# Mutations in a minibinder designed against a beta-lactamase hydrolase-like protein

## Sequences and site

Target: MDIRRISEDYAVSPQIAVEDVAAIKAAGFRSVVCNRPDGEDAGQPPVAAIAEAAKAAGLDFRHVPVVSGAMTMDDVTAMAAALKDLPGPVFAYCRSGTRSANLYGFIKERGL

Starting binder: SLREEIEEMEREFPGDARLILRMLRRRLEELRRRGVGNRELIRRGRRLFRQMVRNYGNDDEAFERVMRRAERRFERAIRMMERMDR

Predicted structure:
């Protein structure tokens, strides 16, 4: 599991497996956000499976999908709202972690 | 002006590229409001855009082609403004 910490409250990662959720909880995260639409790659874990595992581990979960290369200001706004609602520290993932990191960068640049 | 060129590019380029250009325009507008002169704005704009493209890059090949086109378009605008500012 390749965790990249952006701030005290926010870290990003490539795609995770259901089995990774226990380690995310153990690392002290309180919430998980998926920024990846279902069905991008063959063998991609369904977001519902990750959400179920997160809930079972006592983590809050949010799906804020962003289409690769097609990020919009609505996506940034939706992610900002999610981060406002969710207990930190937040663990966000997509395919490579890049969308999750970029969302955070745009949120901070906008002062959201 | 550089602002006008960036606004035009915002309409021409979609997705992540548009967000990057909007962020650049807002940064440059803030610097101008703080009294930064036109020659220095051009210099910082070039540096900021290159940095933003590196920071907000995507490993999607189609996206990278769009970003390279945006970089070339931006550099042309910058060079034209540098000639006009002497």
């Amino acid at each position: 599991m390749d965790i990249r910490r952006i701030s005290e409250d926010y870290a990003v990662s490539p795609q995770i497996a259901v089995e990774d959720v226990a380690a995310i909880k153990a690392a002290g995260f309180r919430s998980v956000v998926c920024n990846r639409p279902d069905g991008e790659d063959a063998g991609q874990p369904p977001v519902a499976a990750i959400a179920e595992a997160a809930k079972a581990a006592g983590l809050d979960f949010r799906h804020v999908p962003v289409v690769s290369g097609a990020m919009t200001m609505d996506d940034v706004t939706a992610m900002a709202a999610a981060l406002k609602d969710l207990p930190g520290p937040v663990f966000a993932y997509c395919r490579s972690g890049t969308r999750s990191a970029n969302l955070y960068g745009f949120i901070k640049e906008r002062g959201l | 002006s550089l602002r006008e060129e960036i606004e035009e590019m915002e309409r021409e380029f979609p997705g992540d590229a548009r967000l990057i250009l909007r962020m650049l325009r807002r940064r440059l507008e803030e610097l101008r409001r703080r009294g930064v002169g036109n020659r220095e704005l051009i210099r910082r704009g070039r540096r900021l855009f290159r940095q933003m493209v590196r920071n907000y890059g995507n490993d999607d090949e189609a996206f990278e082609r769009v970003m390279r086109r945006a970089e070339r378009r931006f550099e042309r605008a910058i060079r034209m403004m540098e000639r006009m500012d002497r």

The target was the phosphatase-like domain of a beta-lactamase hydrolase-like protein from Alphaproteobacteria, and the binder had 86 residues. All structures and binding outcomes were computed predictions, with none measured.

The site comprised a target loop, Gly69 to Thr72, the adjoining Met73, and a helix bearing Asn102, Gly105, Phe106, Glu109 and Arg110. From the binder's second helix, Asp16 met the loop, Leu19, Ile20 and Met23 gathered around Phe106, and Arg26 and Arg27 faced the charged residues. Tyr56, in the binder's third helix, lay against the target helix. Each step altered the running best, which was initially the starting binder.

## Step 1: G57Y

The binder's loop residue Gly57 only brushed the target's Thr98 and Asn102. For the G57Y variant, the interface was predicted to bind worse. The complex could not be modelled reliably, so the tyrosine's contacts were unknown. Its rigid ring may have been too bulky for this turn.

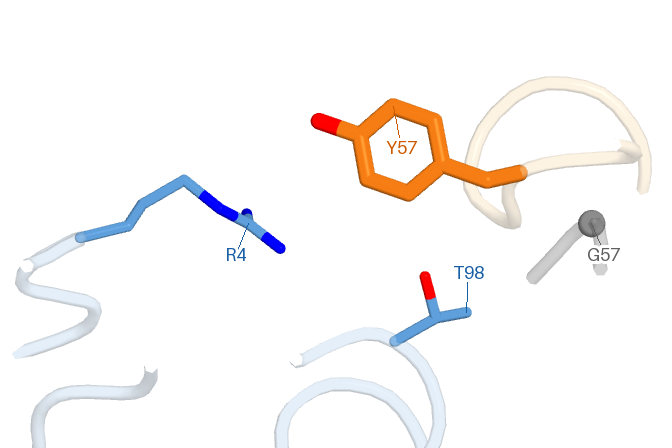
G57Y laid onto the earlier design's pose near target Arg4 and Thr98, with the old side chain gray, the new one orange and target residues blue. These views use one predicted model apiece and draw its polar contacts as dashes; the description keeps to bonds found in a majority of the models.

## Step 2: Y56Q

Binder Tyr56 rested against the target's Asn102, Gly105 and Phe106. It hydrogen-bonded to the Gly105 backbone and, through its own backbone, to Asn102. With Y56Q, the predicted complex seemed much more loosely bound. No dependable binding arrangement emerged. Glutamine can form hydrogen bonds, but probably could not replace a flat ring covering the helix surface that a glycine leaves exposed.

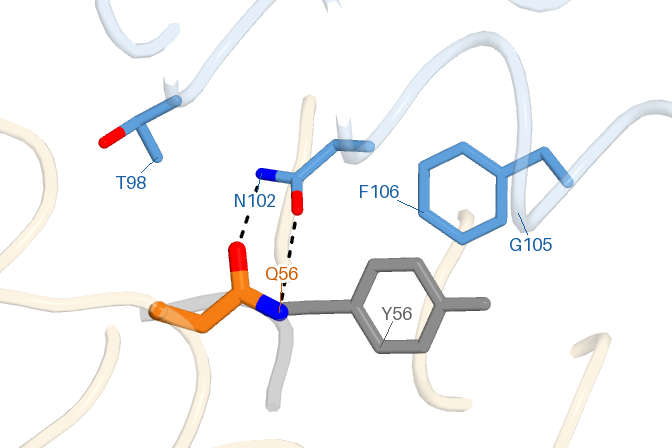
Y56Q with target Thr98, Asn102, Gly105 and Phe106.

## Step 3: R26E

Binder Arg26 sat close to the target's Arg110, a like charge. R26E was expected to weaken binding, and the variant's placement was uncertain. Reversing the charge could have relieved repulsion from Arg110, but may have introduced repulsion from the neighbouring Glu109.

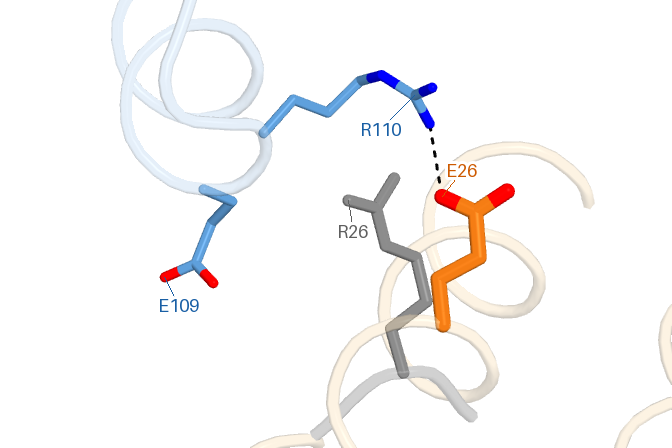
R26E with target Glu109 and Arg110.

## Step 4: M67A

Met67, in the binder's fourth helix, had no consistent contact with the target. For the M67A variant, the modelled interface bound far worse. No reliable complex was obtained, and interface contacts did not explain the loss. The methionine may have supported the packing of the binder's own helices.

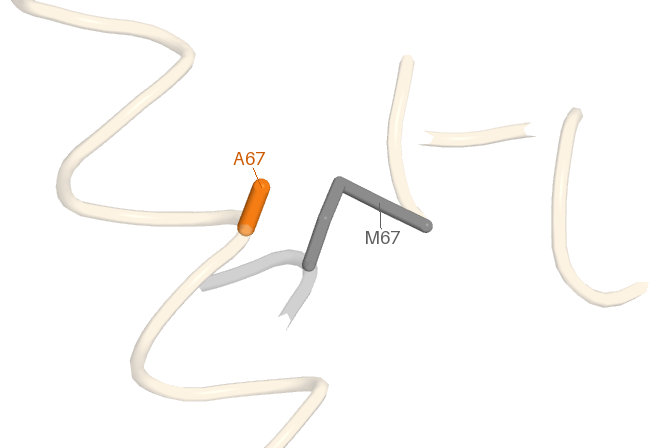
M67A, with no target residue close enough to be drawn.

## Step 5: N58F

Binder Asn58, in a loop, grazed the target's Ser68, Gly69 and Thr98. With N58F, the computed complex seemed more loosely bound. The phenylalanine's position could not be established. A large nonpolar ring was plausibly a poor match for these small, mostly polar neighbours.

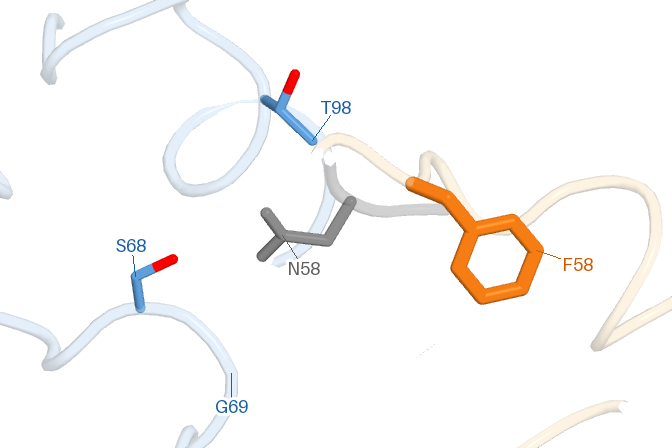
N58F with target Ser68, Gly69 and Thr98.

## Step 6: R22G

Arg22, in the binder's second helix, made only glancing contact with the target's Met73. R22G was expected to improve binding, and the variant became the running best. Gly22 had no persistent target contact, but binder Asp16 gained packing against target Met71. Removing a long, charged side chain beside a hydrophobic patch may have let the helix settle better, despite glycine's usual cost to helix stability.

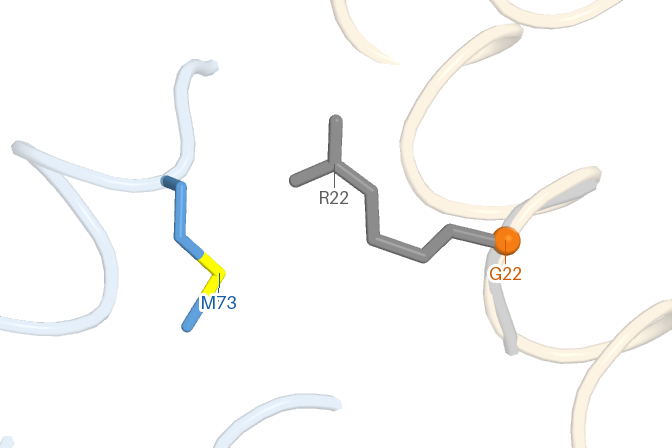
R22G with target Met73.

## Step 7: I20M

Binder Ile20 lay against the ring of the target's Phe106. For the I20M variant, the interface was predicted to bind worse. Methionine scarcely reached Phe106. Binder Tyr56 also lost its hydrogen bond to the target's Gly105 backbone, and binder Asn58 lost packing against Thr98. The flexible, unbranched chain probably filled this space less well than isoleucine.

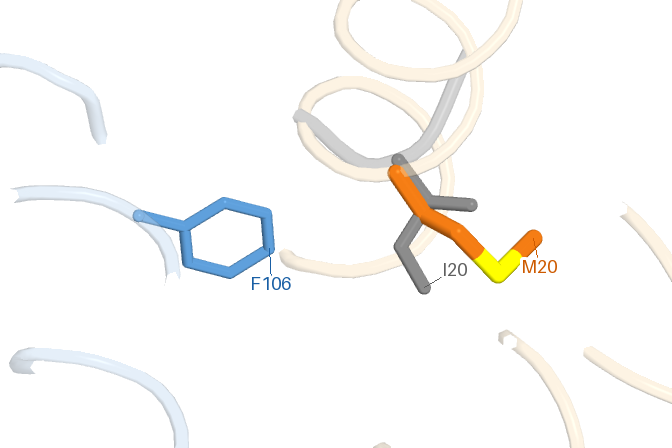
I20M with target Phe106.

## Step 8: G57Q

Binder Gly57 still had only marginal contact with the target's Thr98 and Asn102. With G57Q, the modelled complex seemed more tightly bound, and the running best became R22G+G57Q. Gln57 formed a hydrogen bond from its backbone to Asn102. Because that bond did not involve the side chain, glutamine may have helped by favouring a suitable loop conformation, without the rigid bulk of tyrosine.

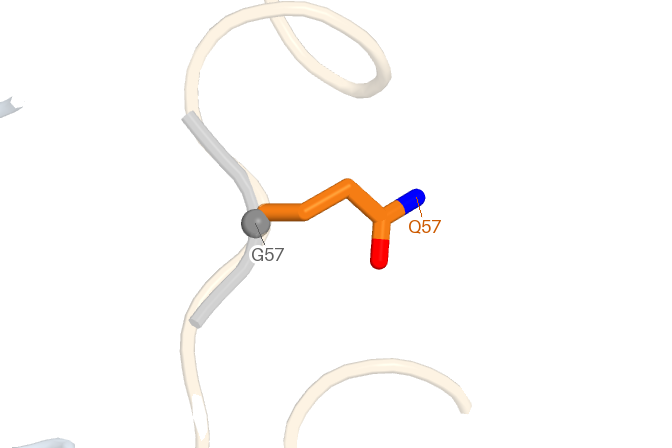
G57Q, with no target residue close enough to be drawn.

## Step 9: Q51R

Gln51, in the binder's third helix, made no lasting target contact. Q51R was expected to weaken binding greatly.

Arg51 formed a salt bridge with the target's Glu109. Binder Met23 gained contact with Met73 and Arg110, and binder Arg27 hydrogen-bonded to the Glu109 backbone. However, binder Arg26 lost the Glu109 salt bridge and Arg110 packing that it had in the running best, and the Tyr56 backbone lost its bond to target Asn102. The new arginine apparently competed for Glu109 and displaced more useful interactions.

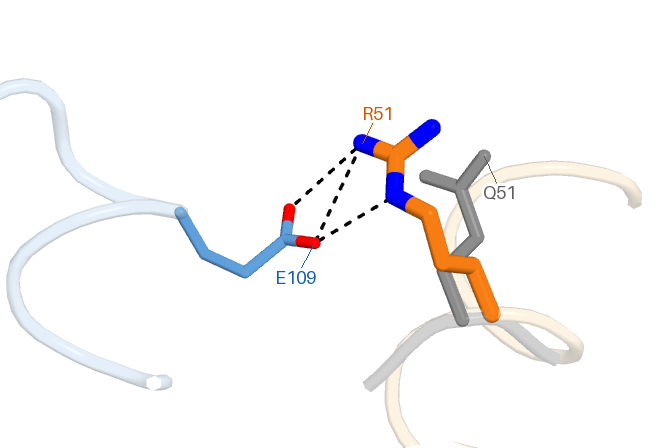
Q51R with target Glu109, the old binder laid onto the new pose.

## Step 10: R26N

In the running best, binder Arg26 paired with the target's Glu109 and lay along Arg110 despite their like charges. For the R26N variant, the computed interface bound far worse. Asn26 only skimmed Arg110, and a new salt bridge from binder Arg27 to Glu109 did not make up the difference. Asparagine probably lacked both the reach and the positive charge that this position used.

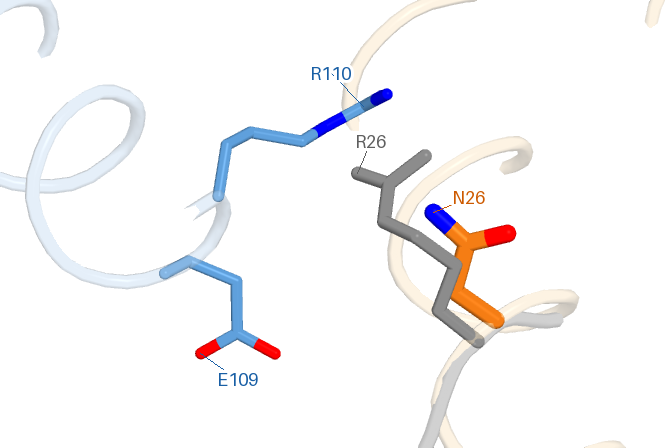
R26N with target Glu109 and Arg110.

## Step 11: L19W

Binder Leu19 nestled among the target's Met71, Thr72, Met73 and Phe106. With L19W, the predicted complex seemed much more loosely bound. The variant could not be placed with confidence. Tryptophan kept the hydrophobic character but was probably too large for the space that leucine occupied.

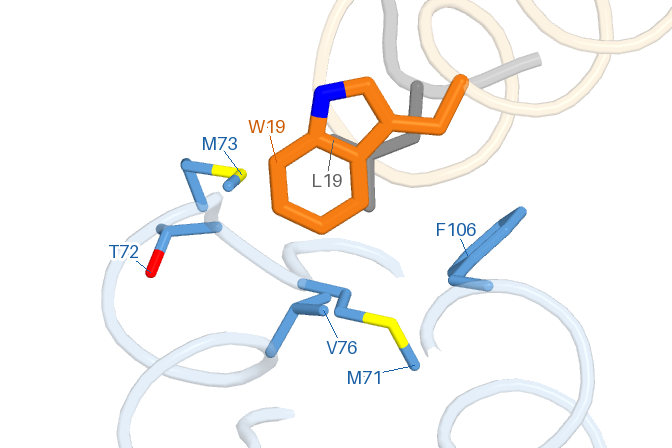
L19W with target Met71, Thr72, Met73, Val76 and Phe106.

## Step 12: I20V

Binder Ile20 made its contact with the target's Phe106. I20V was expected to weaken binding substantially. Valine still rested against Phe106, so the contacts did not account for the size of the loss. Taken with I20M, the result suggested that both the length and the branching of isoleucine mattered.

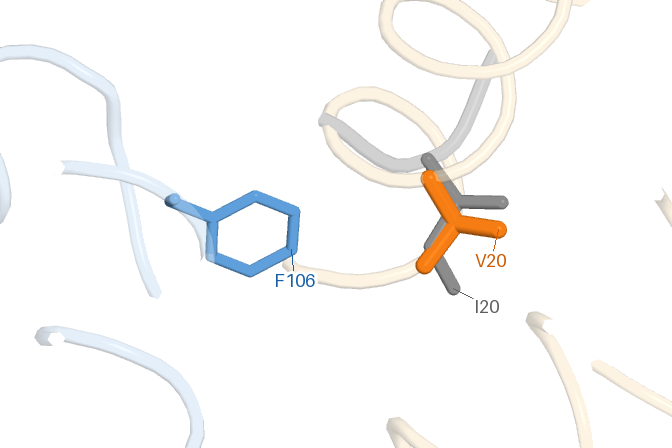
I20V with target Phe106.

## Step 13: Q57V

Binder Gln57 was hydrogen-bonded through its backbone to the target's Asn102. For the Q57V variant, the interface was predicted to bind far worse. That bond disappeared, leaving only faint contact with target Arg4, Thr98 and Asn102. Valine branches next to the backbone and may have disfavoured the loop conformation that glutamine allowed.

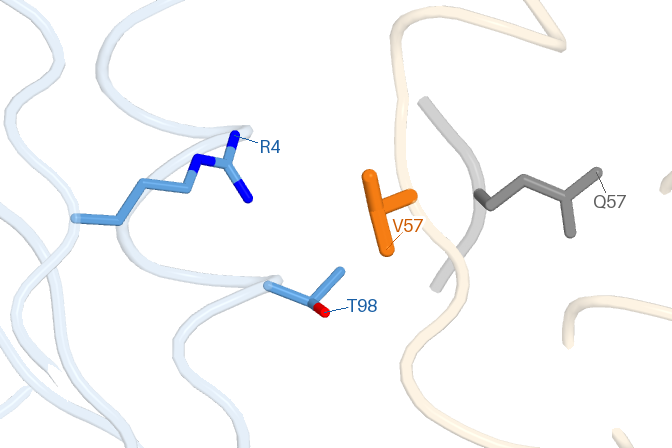
Q57V with target Arg4 and Thr98.

## Step 14: L19F

Binder Leu19 linked the target's Met71, Thr72 and Met73 with Phe106. With L19F, the modelled complex seemed much more loosely bound. No trustworthy arrangement was found. Both aromatic replacements had now fared poorly, suggesting that this pocket suited a compact aliphatic side chain better than a rigid ring.

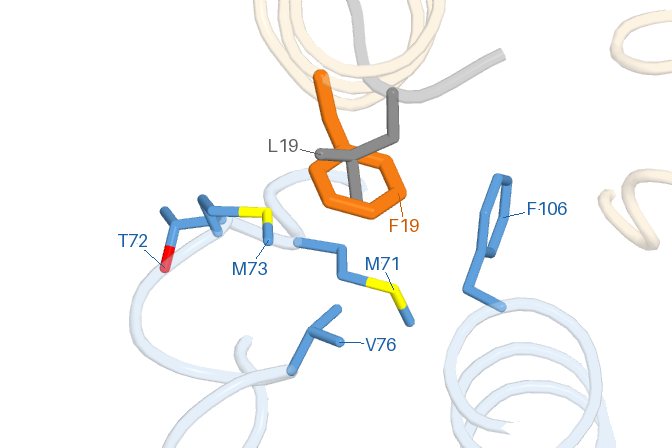
L19F with target Met71, Thr72, Met73, Val76 and Phe106.

## Step 15: G15F

The binder's loop residue Gly15 lightly touched the target's Gly69, Ala70 and Met71. G15F was expected to weaken binding markedly, and the variant's position on the target was unresolved. Phenylalanine may have crowded the target loop, or prevented a backbone turn that glycine adopts easily.

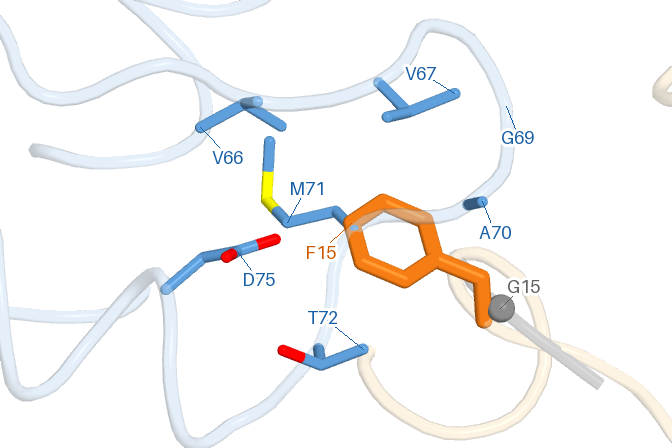
G15F laid onto the earlier design's pose near target Val66, Val67, Gly69, Ala70, Met71, Thr72 and Asp75.

## Step 16: R26V

Binder Arg26 formed a salt bridge to the target's Glu109 while resting against Arg110. For the R26V variant, the computed interface bound far worse.

Valine made only slight contact with Arg110. Binder Gln57 gained a hydrogen bond to target Arg4, but binder Tyr56 lost its bonds to Asn102 and Gly105, along with its packing against Gly105. The results with glutamate, asparagine and valine together suggested that a long, positive side chain here helped hold the wider interface in place.

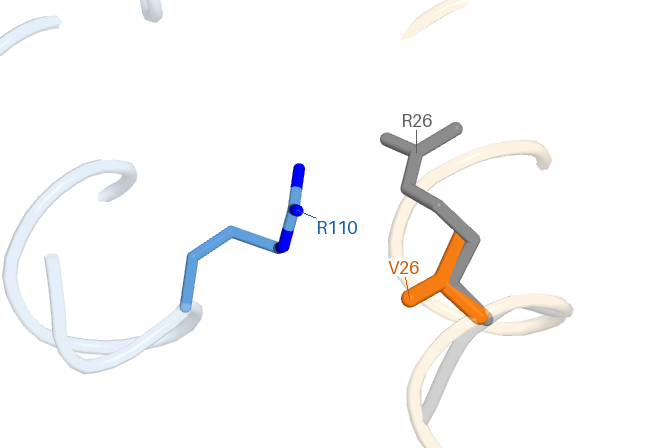
R26V with target Arg110, the old binder laid onto the new pose.

## Step 17: D60E

The binder's loop residue Asp60 lay against the target's Gly69. With D60E, the predicted complex seemed more tightly bound, and the running best became R22G+G57Q+D60E. Glu60 contacted target Ser68 and hydrogen-bonded to it, although the backbone of binder Tyr56 lost its bond to Asn102. The extra methylene group probably brought the carboxylate within reach of the serine while preserving the charge.

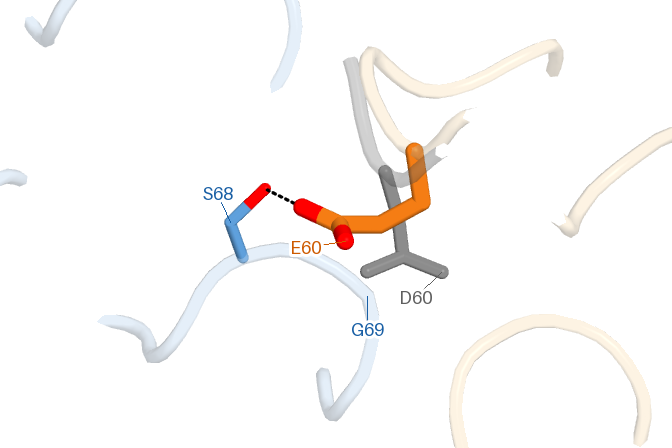
D60E with target Ser68 and Gly69.

## Step 18: D16F

Binder Asp16 rested against the target's Gly69 and hydrogen-bonded to the backbone of Ala70 and Met71. D16F was expected to weaken binding severely. The complex could not be modelled with any certainty. A phenyl ring cannot replace a carboxylate as a partner for backbone amides, and its bulk probably obstructed the loop as well.

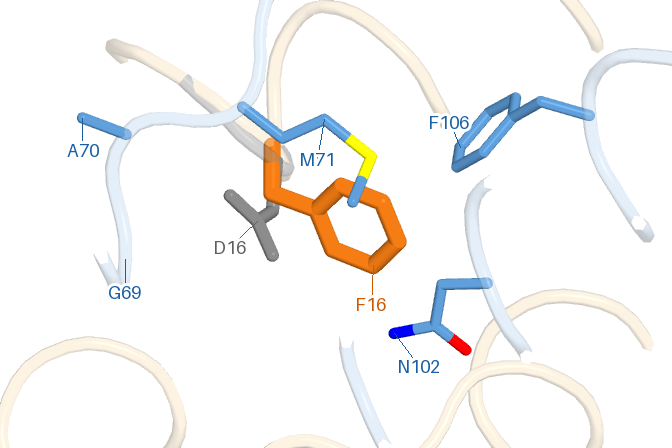
D16F with target Gly69, Ala70, Met71, Asn102 and Phe106.

## Step 19: Q51R

Binder Gln51, still without a stable target contact, was replaced again, this time with Glu60 present. For the Q51R variant, the interface was predicted to bind far worse.

Arg51 again paired with the target's Glu109 at the expense of binder Arg26. Binder Met23, Met52 and Tyr56 gained interactions with target Arg110, Glu109 and Asn102, respectively. However, binder Asp16 lost its hydrogen bond to the Ala70 backbone, and Tyr56 lost its bond to the Gly105 backbone. The repeated exchange of partners supported the inference that the two arginines competed for Glu109.

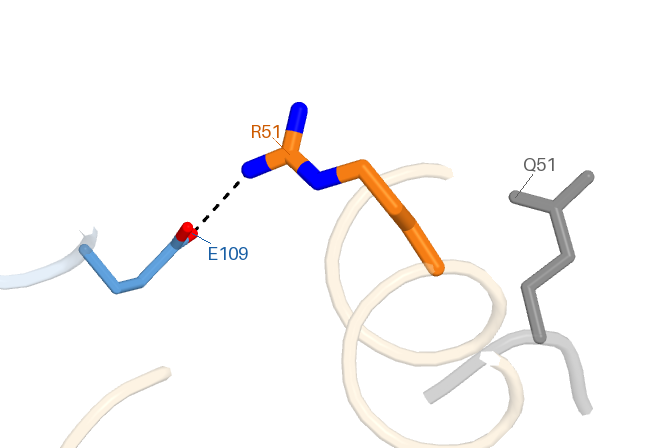
Q51R with target Glu109.

## Final design: R22G+G57Q+D60E

The best design overall carried R22G+G57Q+D60E. It was predicted to bind far better than the starting binder, and its interface was modelled with confidence.

Final binder: SLREEIEEMEREFPGDARLILGMLRRRLEELRRRGVGNRELIRRGRRLFRQMVRNYQNDEEAFERVMRRAERRFERAIRMMERMDR

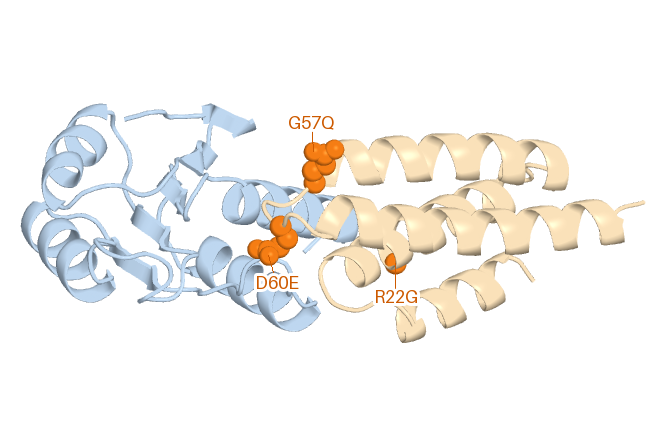
The whole final complex, with the target pale blue, the binder pale orange and the side chains that differ from the start as orange spheres.

## What the predictions favoured at this site

The predictions favoured a closely fitted hydrophobic centre around the target's Phe106. Binder position 19 suited leucine, which also reached the Met71 to Met73 segment, and position 20 suited isoleucine. Binder Met23, never varied, spanned Phe106 and Glu109. Position 56 suited tyrosine, with its ring against the target helix and a hydrogen bond to the Gly105 backbone.

Around this centre, the favoured contacts were polar. Binder Asp16 engaged the backbone of target Ala70 and Met71, and Arg26 supplied the length and charge to pair with Glu109. In the binder loop, Gln57 bonded through its backbone to target Asn102, and Glu60 reached Ser68. Binder Asp59 was never mutated, but in the final model it formed a salt bridge with target Arg95 and hydrogen bonds with Ser96 and Thr98. At binder position 22, glycine was preferred to arginine.

The predictions disfavoured the aromatic replacements tried at binder positions 15, 16, 19, 57 and 58, valine at 20 or 57, methionine at 20, and shorter neutral or acidic residues at 26. They also argued against adding a rival for Glu109 at position 51, where a new salt bridge came at the cost of an existing one, and against trimming binder Met67, which mattered despite having no consistent contact with the target.